# Reshaping a minibinder against a reductase dimerization domain

An exposed strand edge flanked by greasy side chains poses two chemical problems at once. Its backbone needs hydrogen-bond partners in the right geometry, while the nonpolar surface beside it needs to be covered without stranding polar groups away from water. This site, with a few arginines added to the mix, belonged to a pyrroline-5-carboxylate reductase dimerization domain-containing protein from Streptomyces.

Target sequence: MRDLLGTAAPVVRAIPLPAVRERRSVTVTFPAHPVVDTFFDGLGGALPVADEADHTVSSTLTGTLSAHYAYLATLTDWAARQGIPAREADRYVRGLFQAVGRALGDGTRSPKQLAGDHETPGGSNERIRTTWFDAGNAESLTKALDALLTHLR

Starting minibinder, 64 residues: MLRIQKAVELPDDQELVLEAVDEDDDATIYIILEFPFVSPDGPPTFREDAELFFEAAQEQLREQ

Predicted complex (target, then binder):
């Protein structure tokens, strides 16, 4: 990248997220640069990483956004097939996951702890997790991430 | 404090280069913005996402 710019000036790579209009984009930066990081702190936070490998891992994670929206669309479509009007199914699914987003804002609870918080033995949440997102599903996701990471390196 | 002088789109349609100046010493800093995400309005329109980010960045700088 620096060679394409033909410069010896500092070059900082940054991966902002789509929340730019709300200034809530946590931005991964590499390398750390005090002035640039202060700039991104004003837009929701700078997250400087120590090396290019960490930057590439962070970029790999952004590839999960589309899959997440596809997951929400699947839930909405399923609810509509059960007879809920499409607009109301969309509103309900969005509300569920907005609440998830707010819960993730509590840095004292890990995602694993949050999953356990929502389960009782034999309950609906446990049933969905164990029948759909089991160890094989987690491994499938990890393999997809590994392949994308290899592609970006 | 940064001043953004110009923005240049790279050919891969997912990167925007900002030429910025550190106002304390007039030093140039290049910031490469990588937008590996999908616009909610359909296929990603790199230009629209970059323009929204650029506008937010300029507004934040004016408030300093």
């Amino acid at each position: 990248m620096r060679d394409l710019l033909g410069t010896a000036a500092p070059v900082v790579r940054a991966i902002p997220l789509p929340a730019v209009r709300e200034r809530r984009s946590v931005t991964v930066t590499f390398p750390a640069h005090p002035v640039v990081d202060t700039f991104f702190d004003g837009l929701g936070g700078a997250l400087p990483v120590a090396d290019e490998a960490d930057h590439t891992v962070s970029s790999t994670l952004t590839g999960t956004l589309s899959a997440h929206y596809a997951y929400l669309a699947t839930l909405t479509d399923w609810a509509a097939r059960q007879g809920i009007p499409a607009r109301e199914a969309d509103r309900y699914v969005r509300g569920l996951f907005q609440a998830v987003g707010r819960a993730l804002g509590d840095g004292t609870r890990s995602p694993k702890q949050l999953a356990g918080d929502h389960e009782t033995p034999g309950g609906s949440n446990e049933r969905i997790r164990t029948t759909w997102f089991d160890a094989g599903n987690a491994e499938s996701l990890t393999k997809a991430l590994d392949a994308l990471l290899t592609h970006l390196r | 404090m940064l001043r953004i002088q110009k923005a240049v789109e790279l050919p891969d349609d997912q990167e925007l280069v900002l030429e910025a100046v550190d106002e304390d010493d007039d030093a140039t800093i290049y910031i490469i913005l990588e937008f590996p995400f999908v616009s909610p309005d359909g296929p990603p329109t790199f230009r629209e996402d970059a323009e929204l980010f650029f506008e937010a960045a300029q507004e934040q700088l004016r408030e300093q």

All structures and binding outcomes here came from a computer model's assessment of the interface, not from measurement.

At the start, the binder's third strand paired with the target backbone at P10, V12 and A14, and its helix lay across target V20, F39, F40 and L43. A script chose the replacements, and each mutant was made from and compared with the incumbent, the best design up to that point.

## 1. D49->R

D49, on the binder's helix, had no stable contact with the target. With arginine in its place, the mutant ranked higher and became the incumbent.

R49 rested against target P18. Elsewhere, binder F53 picked up target F39, and binder L2 lost target V36. The longer reach may have helped, but so may the change from negative to positive charge.

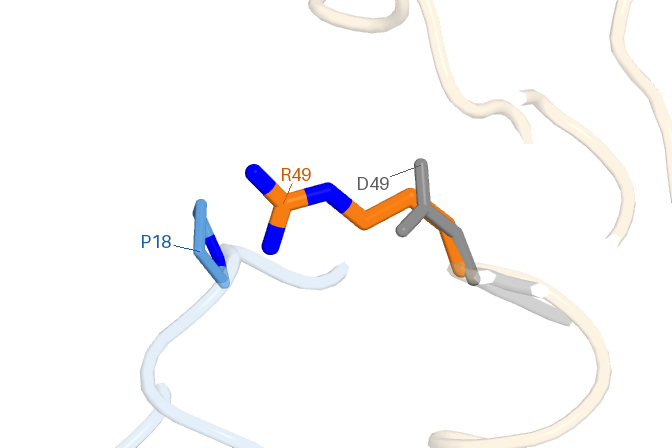
D49->R beside target P18, with the old side chain in gray, the new one in orange and the target in blue. Dashes in these pictures mark polar contacts in a single prediction; a bond that most other predictions lack is treated as absent in the text.

## 2. I31->N, F35->Y and E59->R

In the incumbent, I31 on the third strand touched target V36 and F40, loop residue F35 touched target P16, and helix residue E59 formed a salt bridge with target R23. Replacing all three sharply reduced predicted binding, and the mutant was dropped.

No reliable bound structure emerged. A polar amide facing a nonpolar patch made N31 a plausible culprit, although the three effects could not be separated.

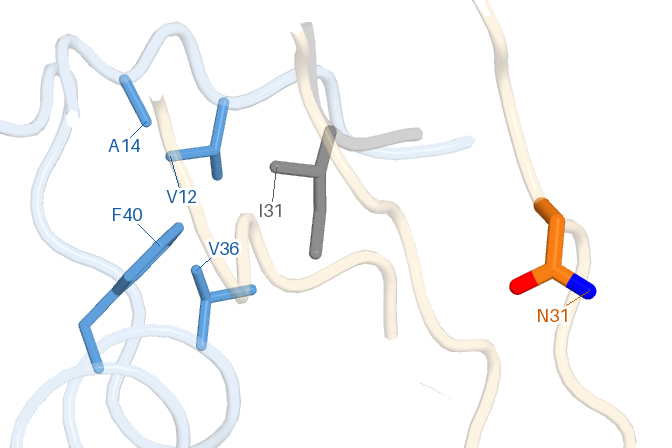
I31->N, overlaid on the incumbent's pose, with target V12, A14, V36 and F40.

## 3. I31->L

Here I31, which lay against target V36 and F40, was exchanged for its isomer leucine. The mutant came out behind in the prediction.

L31 kept V36 but lost F40. Binder L33, R49 and F53 also lost contact with target F40, P18 and V20, respectively, while binder L10 gained target M1. Since both isomers are similarly greasy, shape was the likely cause: isoleucine branches next to the backbone, which tends to suit a strand.

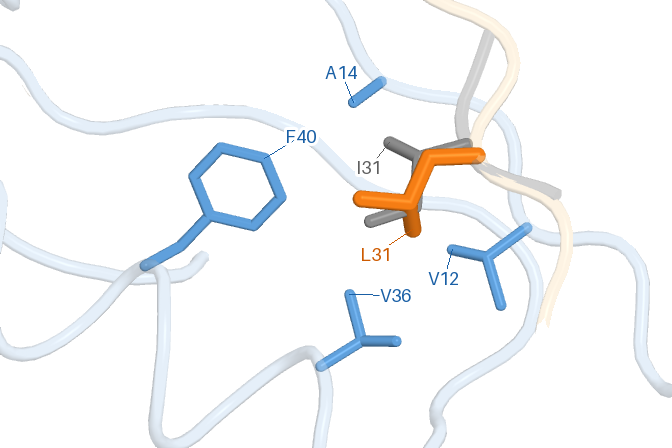
I31->L with target V12, A14, V36 and F40.

## 4. L52->E

Helix residue L52, which leaned on target R21, became glutamate. Predicted binding was essentially unchanged, so the incumbent stayed.

E52 touched target V20 and R21 and formed a salt bridge with the arginine, while binder F37 gained target T62. An exposed ion pair competes with water, which may be why an attractive-looking contact earned nothing.

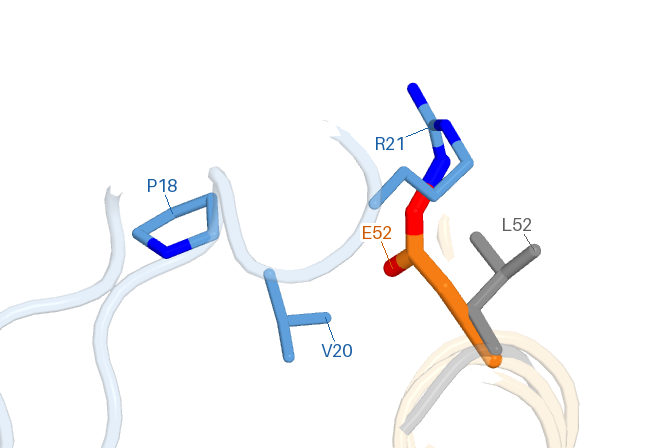
L52->E with target P18, V20 and R21.

## 5. T28->M and A56->F

Two small residues grew: T28 on the third strand, which touched target A9, and A56 on the helix, which touched target V20. The mutant was predicted to bind far more weakly.

M28 only grazed target A9 and P10, while F56 reached target V20, R21 and L43. Despite some gains elsewhere, binder I29, L33 and R49 lost target V36, F40 and P18, respectively. The new ring may have wedged the surfaces apart, though the methionine could have shared the blame.

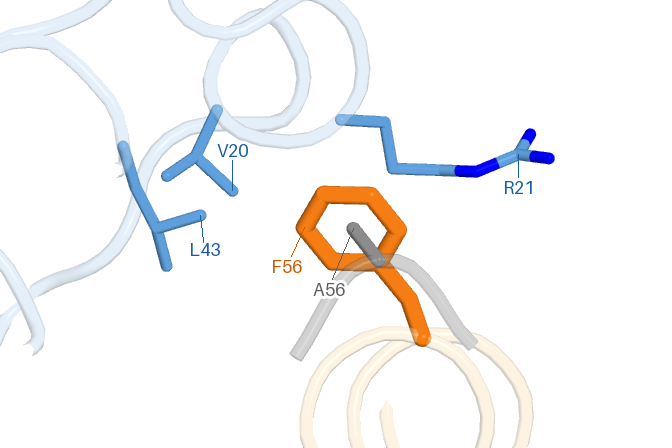
A56->F with target V20, R21 and L43.

## 6. I32->V

Strand residue I32 touched target M1, V11 and R13, and its backbone hydrogen-bonded to target V12 and A14. Trimming it to valine was predicted to be harmless, but offered no advantage and was not kept.

V32 retained M1 and the backbone bonds while giving up the other contacts. The strand pairing probably mattered more here than the extra carbon.

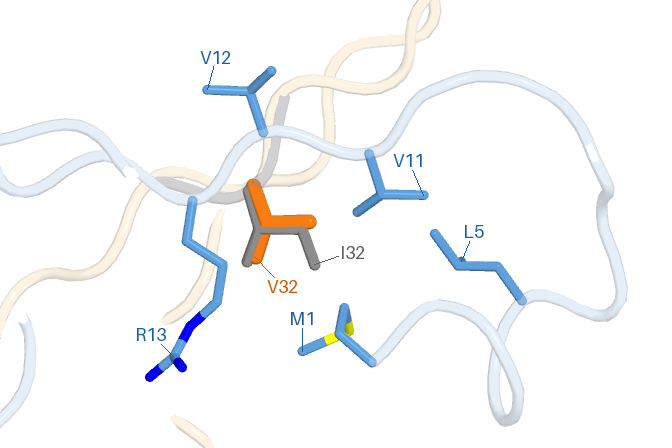
I32->V with target M1, L5, V11, V12 and R13.

## 7. L2->E, I32->T and E59->L

These replacements affected L2 on the first strand, which touched target V35 and F39; I32, which touched target M1, V11 and R13; and E59, the partner of target R23. The mutant ranked far lower.

It could not be placed on the target with confidence. A charge at position 2 and a hydroxyl at position 32 both brought polarity to greasy contacts, and either might have been costly. The removal of the salt bridge was not isolated either.

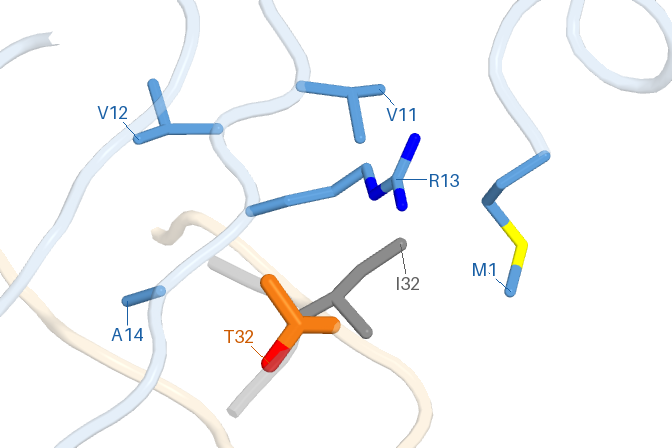
I32->T, overlaid on the incumbent's pose, with target M1, V11, V12, R13 and A14.

## 8. I32->V and L52->E

Two earlier replacements returned together, at I32 beside target M1, V11 and R13 and at L52 beside target R21. The pair came out level in the prediction and was not carried forward.

V32 again kept target M1 and its backbone bonds, and E52 again formed its salt bridge. Combining the two revealed no hidden cooperation.

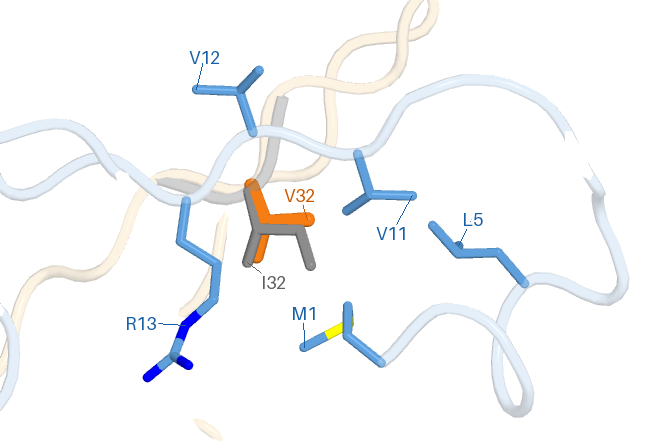
I32->V in the double mutant, with target M1, L5, V11, V12 and R13.

## 9. I29->W

Tryptophan replaced I29, a third-strand residue that touched target H33, V35 and V36. The replacement was predicted to be very harmful.

W29 kept those neighbors and added target P10. Nearby, binder D22 lost target V35 and binder T28 lost target A9, while other contacts appeared farther away. The contacts did not explain so large a drop, though the double ring may have been too bulky to sit comfortably.

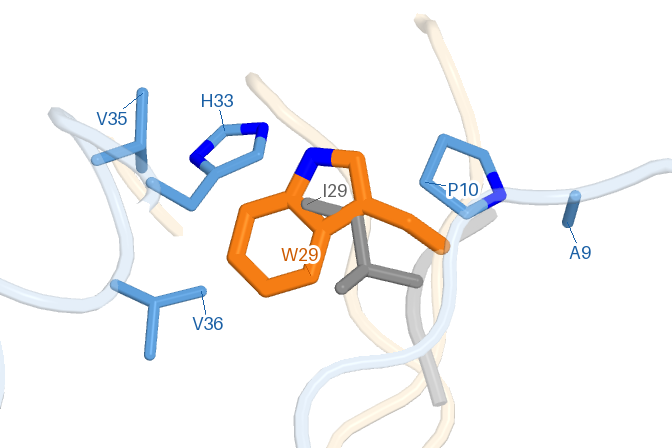
I29->W with target A9, P10, H33, V35 and V36.

## 10. Y30->I

Strand residue Y30 lay over target L5, A9 and V11, with backbone hydrogen bonds to target P10 and V12. An isoleucine there ranked about the same, leaving the incumbent in place.

I30 kept L5, V11 and the backbone bonds but lost A9. The ring and hydroxyl seemed dispensable when another nonpolar, strand-friendly residue stood in.

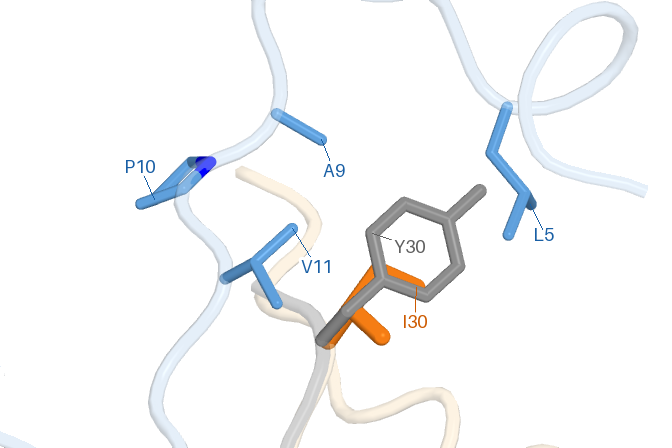
Y30->I with target L5, A9, P10 and V11.

## 11. L2->D, T28->V and E63->L

Before these replacements, binder L2 touched target V35 and F39, binder T28 touched target A9, and E63 near the helix's end formed a salt bridge with target R23. The mutant came out far behind in the prediction.

There was no trustworthy pose to inspect. This was the second such result with an acid at position 2, suggesting that a charge fitted poorly beside target F39. Both times, however, other replacements came with it.

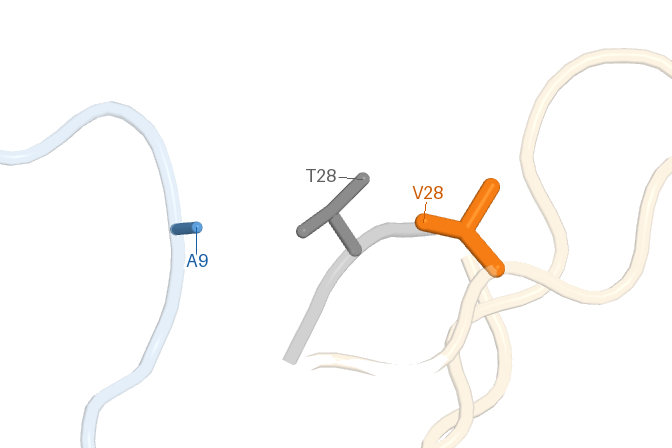
T28->V, overlaid on the incumbent's pose, with target A9.

## 12. I29->F, L52->E and Q60->Y

On the strand, I29 touched target H33, V35 and V36. On the helix, L52 touched target R21, and Q60 touched target R23, G42 and L43. With all three replaced, predicted binding improved, and this mutant became the incumbent.

F29 added target P10, Y60 added target F39, and E52 added target V20 and the salt bridge to R21. Binder I31 also reached target F39. Because L52->E had been neutral alone, the rings were the likelier contributors, perhaps by covering more nonpolar surface, but neither was tested singly.

Binder D22 and T28 lost the same contacts as in the tryptophan mutant. Ring size therefore looked a better explanation for that earlier drop than those losses did.

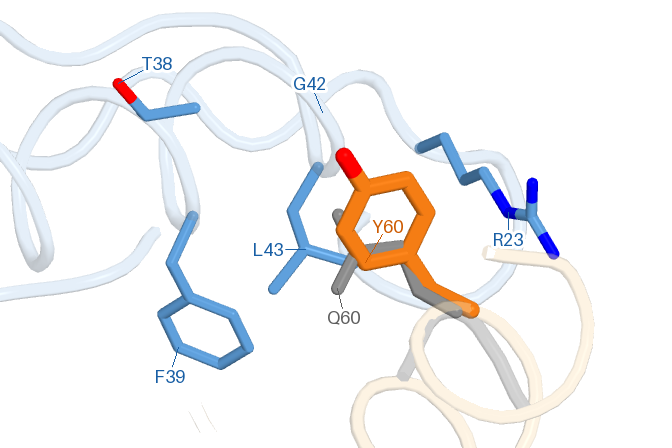
Q60->Y with target R23, T38, F39, G42 and L43.

## 13. T28->S

By now, binder T28 only brushed target A9 and P10. Changing it to serine left predicted binding about where it was, and threonine stayed.

S28 was just as peripheral, so the missing methyl group had probably contributed little.

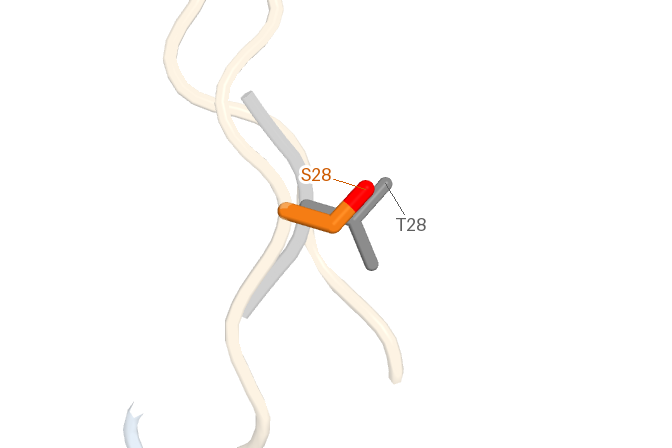
T28->S, with no target residue near enough to be drawn.

## 14. F37->M

Loop residue F37, in contact with target P18, T62 and L65, became methionine. The mutant ranked alongside the incumbent and did not displace it.

M37 touched only T62. The ring's wider coverage apparently counted for little at this position.

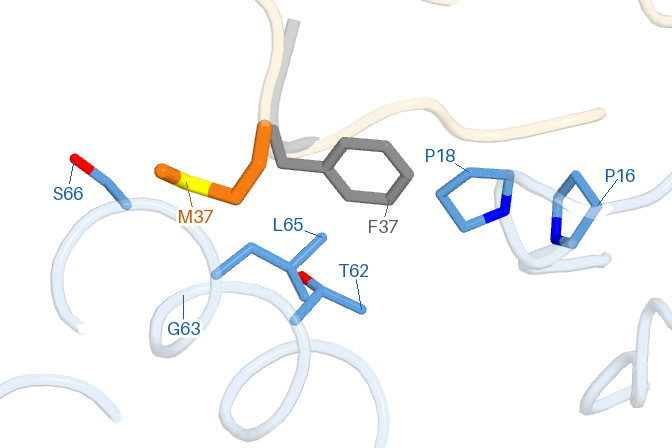
F37->M with nearby target residues, including P18, T62 and L65.

## 15. V8->T, F37->E and P44->A

Binder F37 touched target P18, T62 and L65, whereas V8 on the first strand and P44 in a loop had no lasting target contacts. Together, the replacements were predicted to be harmless, though none was kept.

None of the new residues held a steady contact, and binder Y30 lost target T7. A loop can often turn a charge toward water, which may be how glutamate was tolerated in place of a ring.

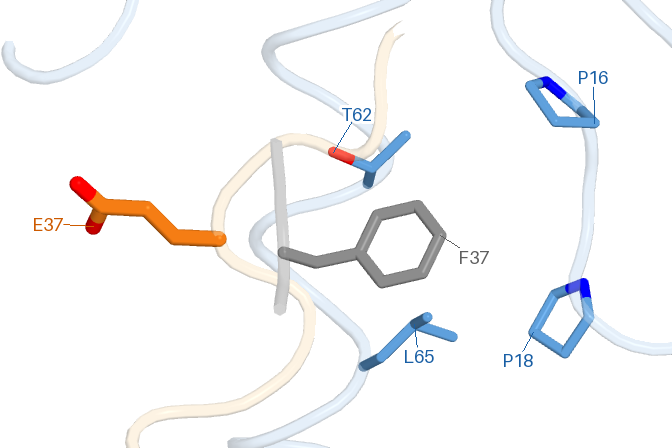
F37->E with target P16, P18, T62 and L65.

## 16. F53->L

Helix residue F53 spanned target P16, V20, F39, F40 and L43. With leucine instead, the mutant was predicted to bind about as tightly, and the incumbent remained.

L53 reached only P16 and V20. Binder I31 also lost target F39 and F40, and binder L33 lost target F40. The contacts did not explain why this cost so little, a reminder that a residue with many neighbors is not necessarily essential.

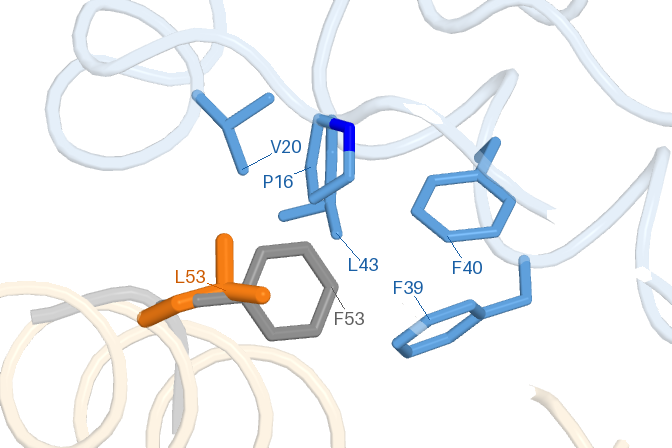
F53->L with target P16, V20, F39, F40 and L43.

## 17. R49->K and E59->V

Both replacements fell on the helix, where R49 touched target P18 and E59 now only skimmed target R23. Predicted binding was unchanged, and neither was adopted.

K49 hardly reached P18, V59 stayed at the fringe of R23, and binder E52 lost its salt bridge to target R21. This hinted that the earlier gain at position 49 owed more to adding a positive charge, or removing aspartate, than to touching the proline.

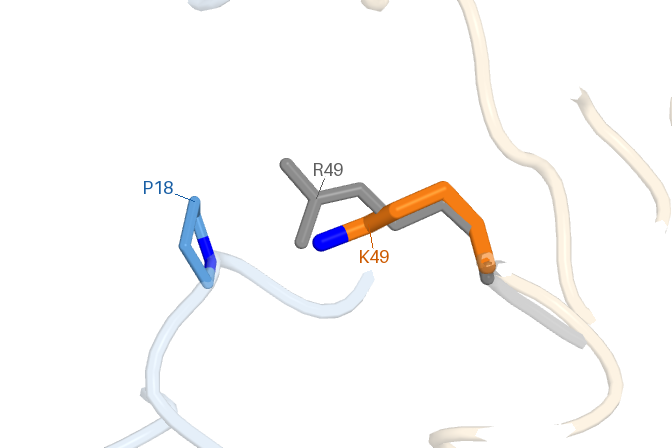
R49->K with target P18.

## 18. I31->K

Lysine replaced I31, which now sat against target V36, F39 and F40. Predicted binding was greatly reduced.

The model found no convincing bound arrangement, and this time a single replacement was responsible. Burying a charge among nonpolar side chains was the likely penalty. Together with the leucine and asparagine mutants, this suggested that position 31 needed both a greasy side chain and a particular shape.

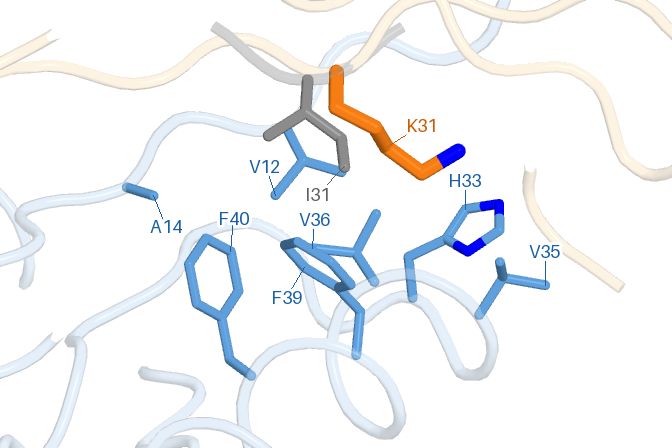
I31->K with nearby target residues, including V36, F39 and F40.

## 19. E19->R and F35->Y

E19, on the binder's second strand, had no regular target contact, while loop residue F35 touched target P16. The double mutant came out ahead in the prediction, and both replacements were kept.

Y35 still touched P16, and R19 made no steady contact. Binder I32 gained contact with target R13, and binder Y30 lost target V11. These small shifts did not explain the gain, and neither replacement could be credited alone. Tyrosine's acceptance here did make it a less likely cause of the drop in mutant 2.

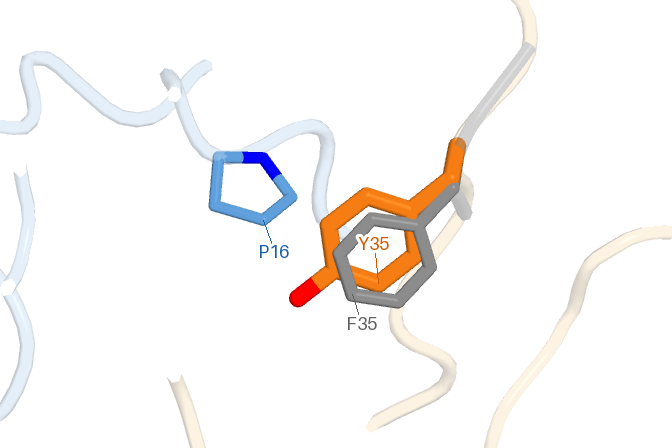
F35->Y with target P16.

## The final design

Mutant 19 was the best design overall and ranked far higher than the start. It carried E19->R, I29->F, F35->Y, D49->R, L52->E and Q60->Y, and its interface was predicted with confidence.

Final sequence: MLRIQKAVELPDDQELVLRAVDEDDDATFYIILEYPFVSPDGPPTFRERAEEFFEAAQEYLREQ

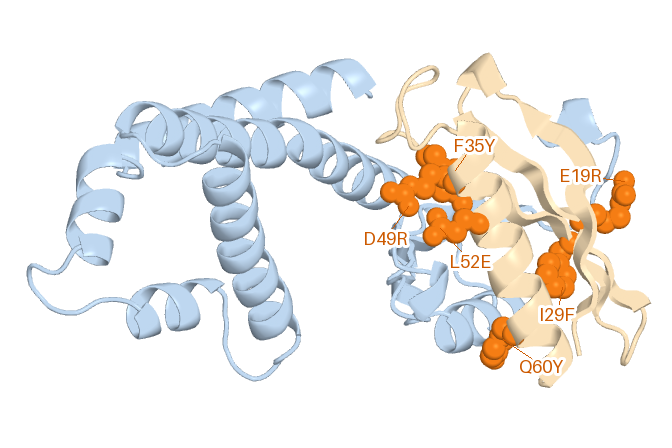
The whole final complex, with the target in pale blue, the binder in pale orange and the side chains that differ from the start as orange spheres.

## What this target wants from a binder

The predictions favored a strand whose positions 30, 32 and 34 paired with the target backbone at P10, V12 and A14. Beside those bonds, the clearest preference was isoleucine at binder position 31, facing target V36, F39 and F40. Position 29 accepted isoleucine or phenylalanine, position 30 tyrosine or isoleucine, and position 32 isoleucine or valine.

On the binder's helix, the favored design covered the target's nonpolar surface with F53, A56, A57, Y60 and L61, although leucine also served at 53. Arginine was preferred over aspartate at 49, and lysine appeared to do as well. Binder glutamates paired with target R13, R21 and R23, but adding a bridge to R21 alone brought no predicted gain. Binder position 37 was permissive, and R19 and Y35 were favored as a pair.

The clearest things to avoid were lysine or even leucine at binder position 31, and tryptophan at 29. Evidence from combined replacements also argued, less firmly, against acids at 2, polar side chains at 31 and 32, and a bulky ring at 56. Overall, the predictions favored intact strand pairing flanked by well-fitted nonpolar side chains, and extra contacts alone did not ensure a higher rank.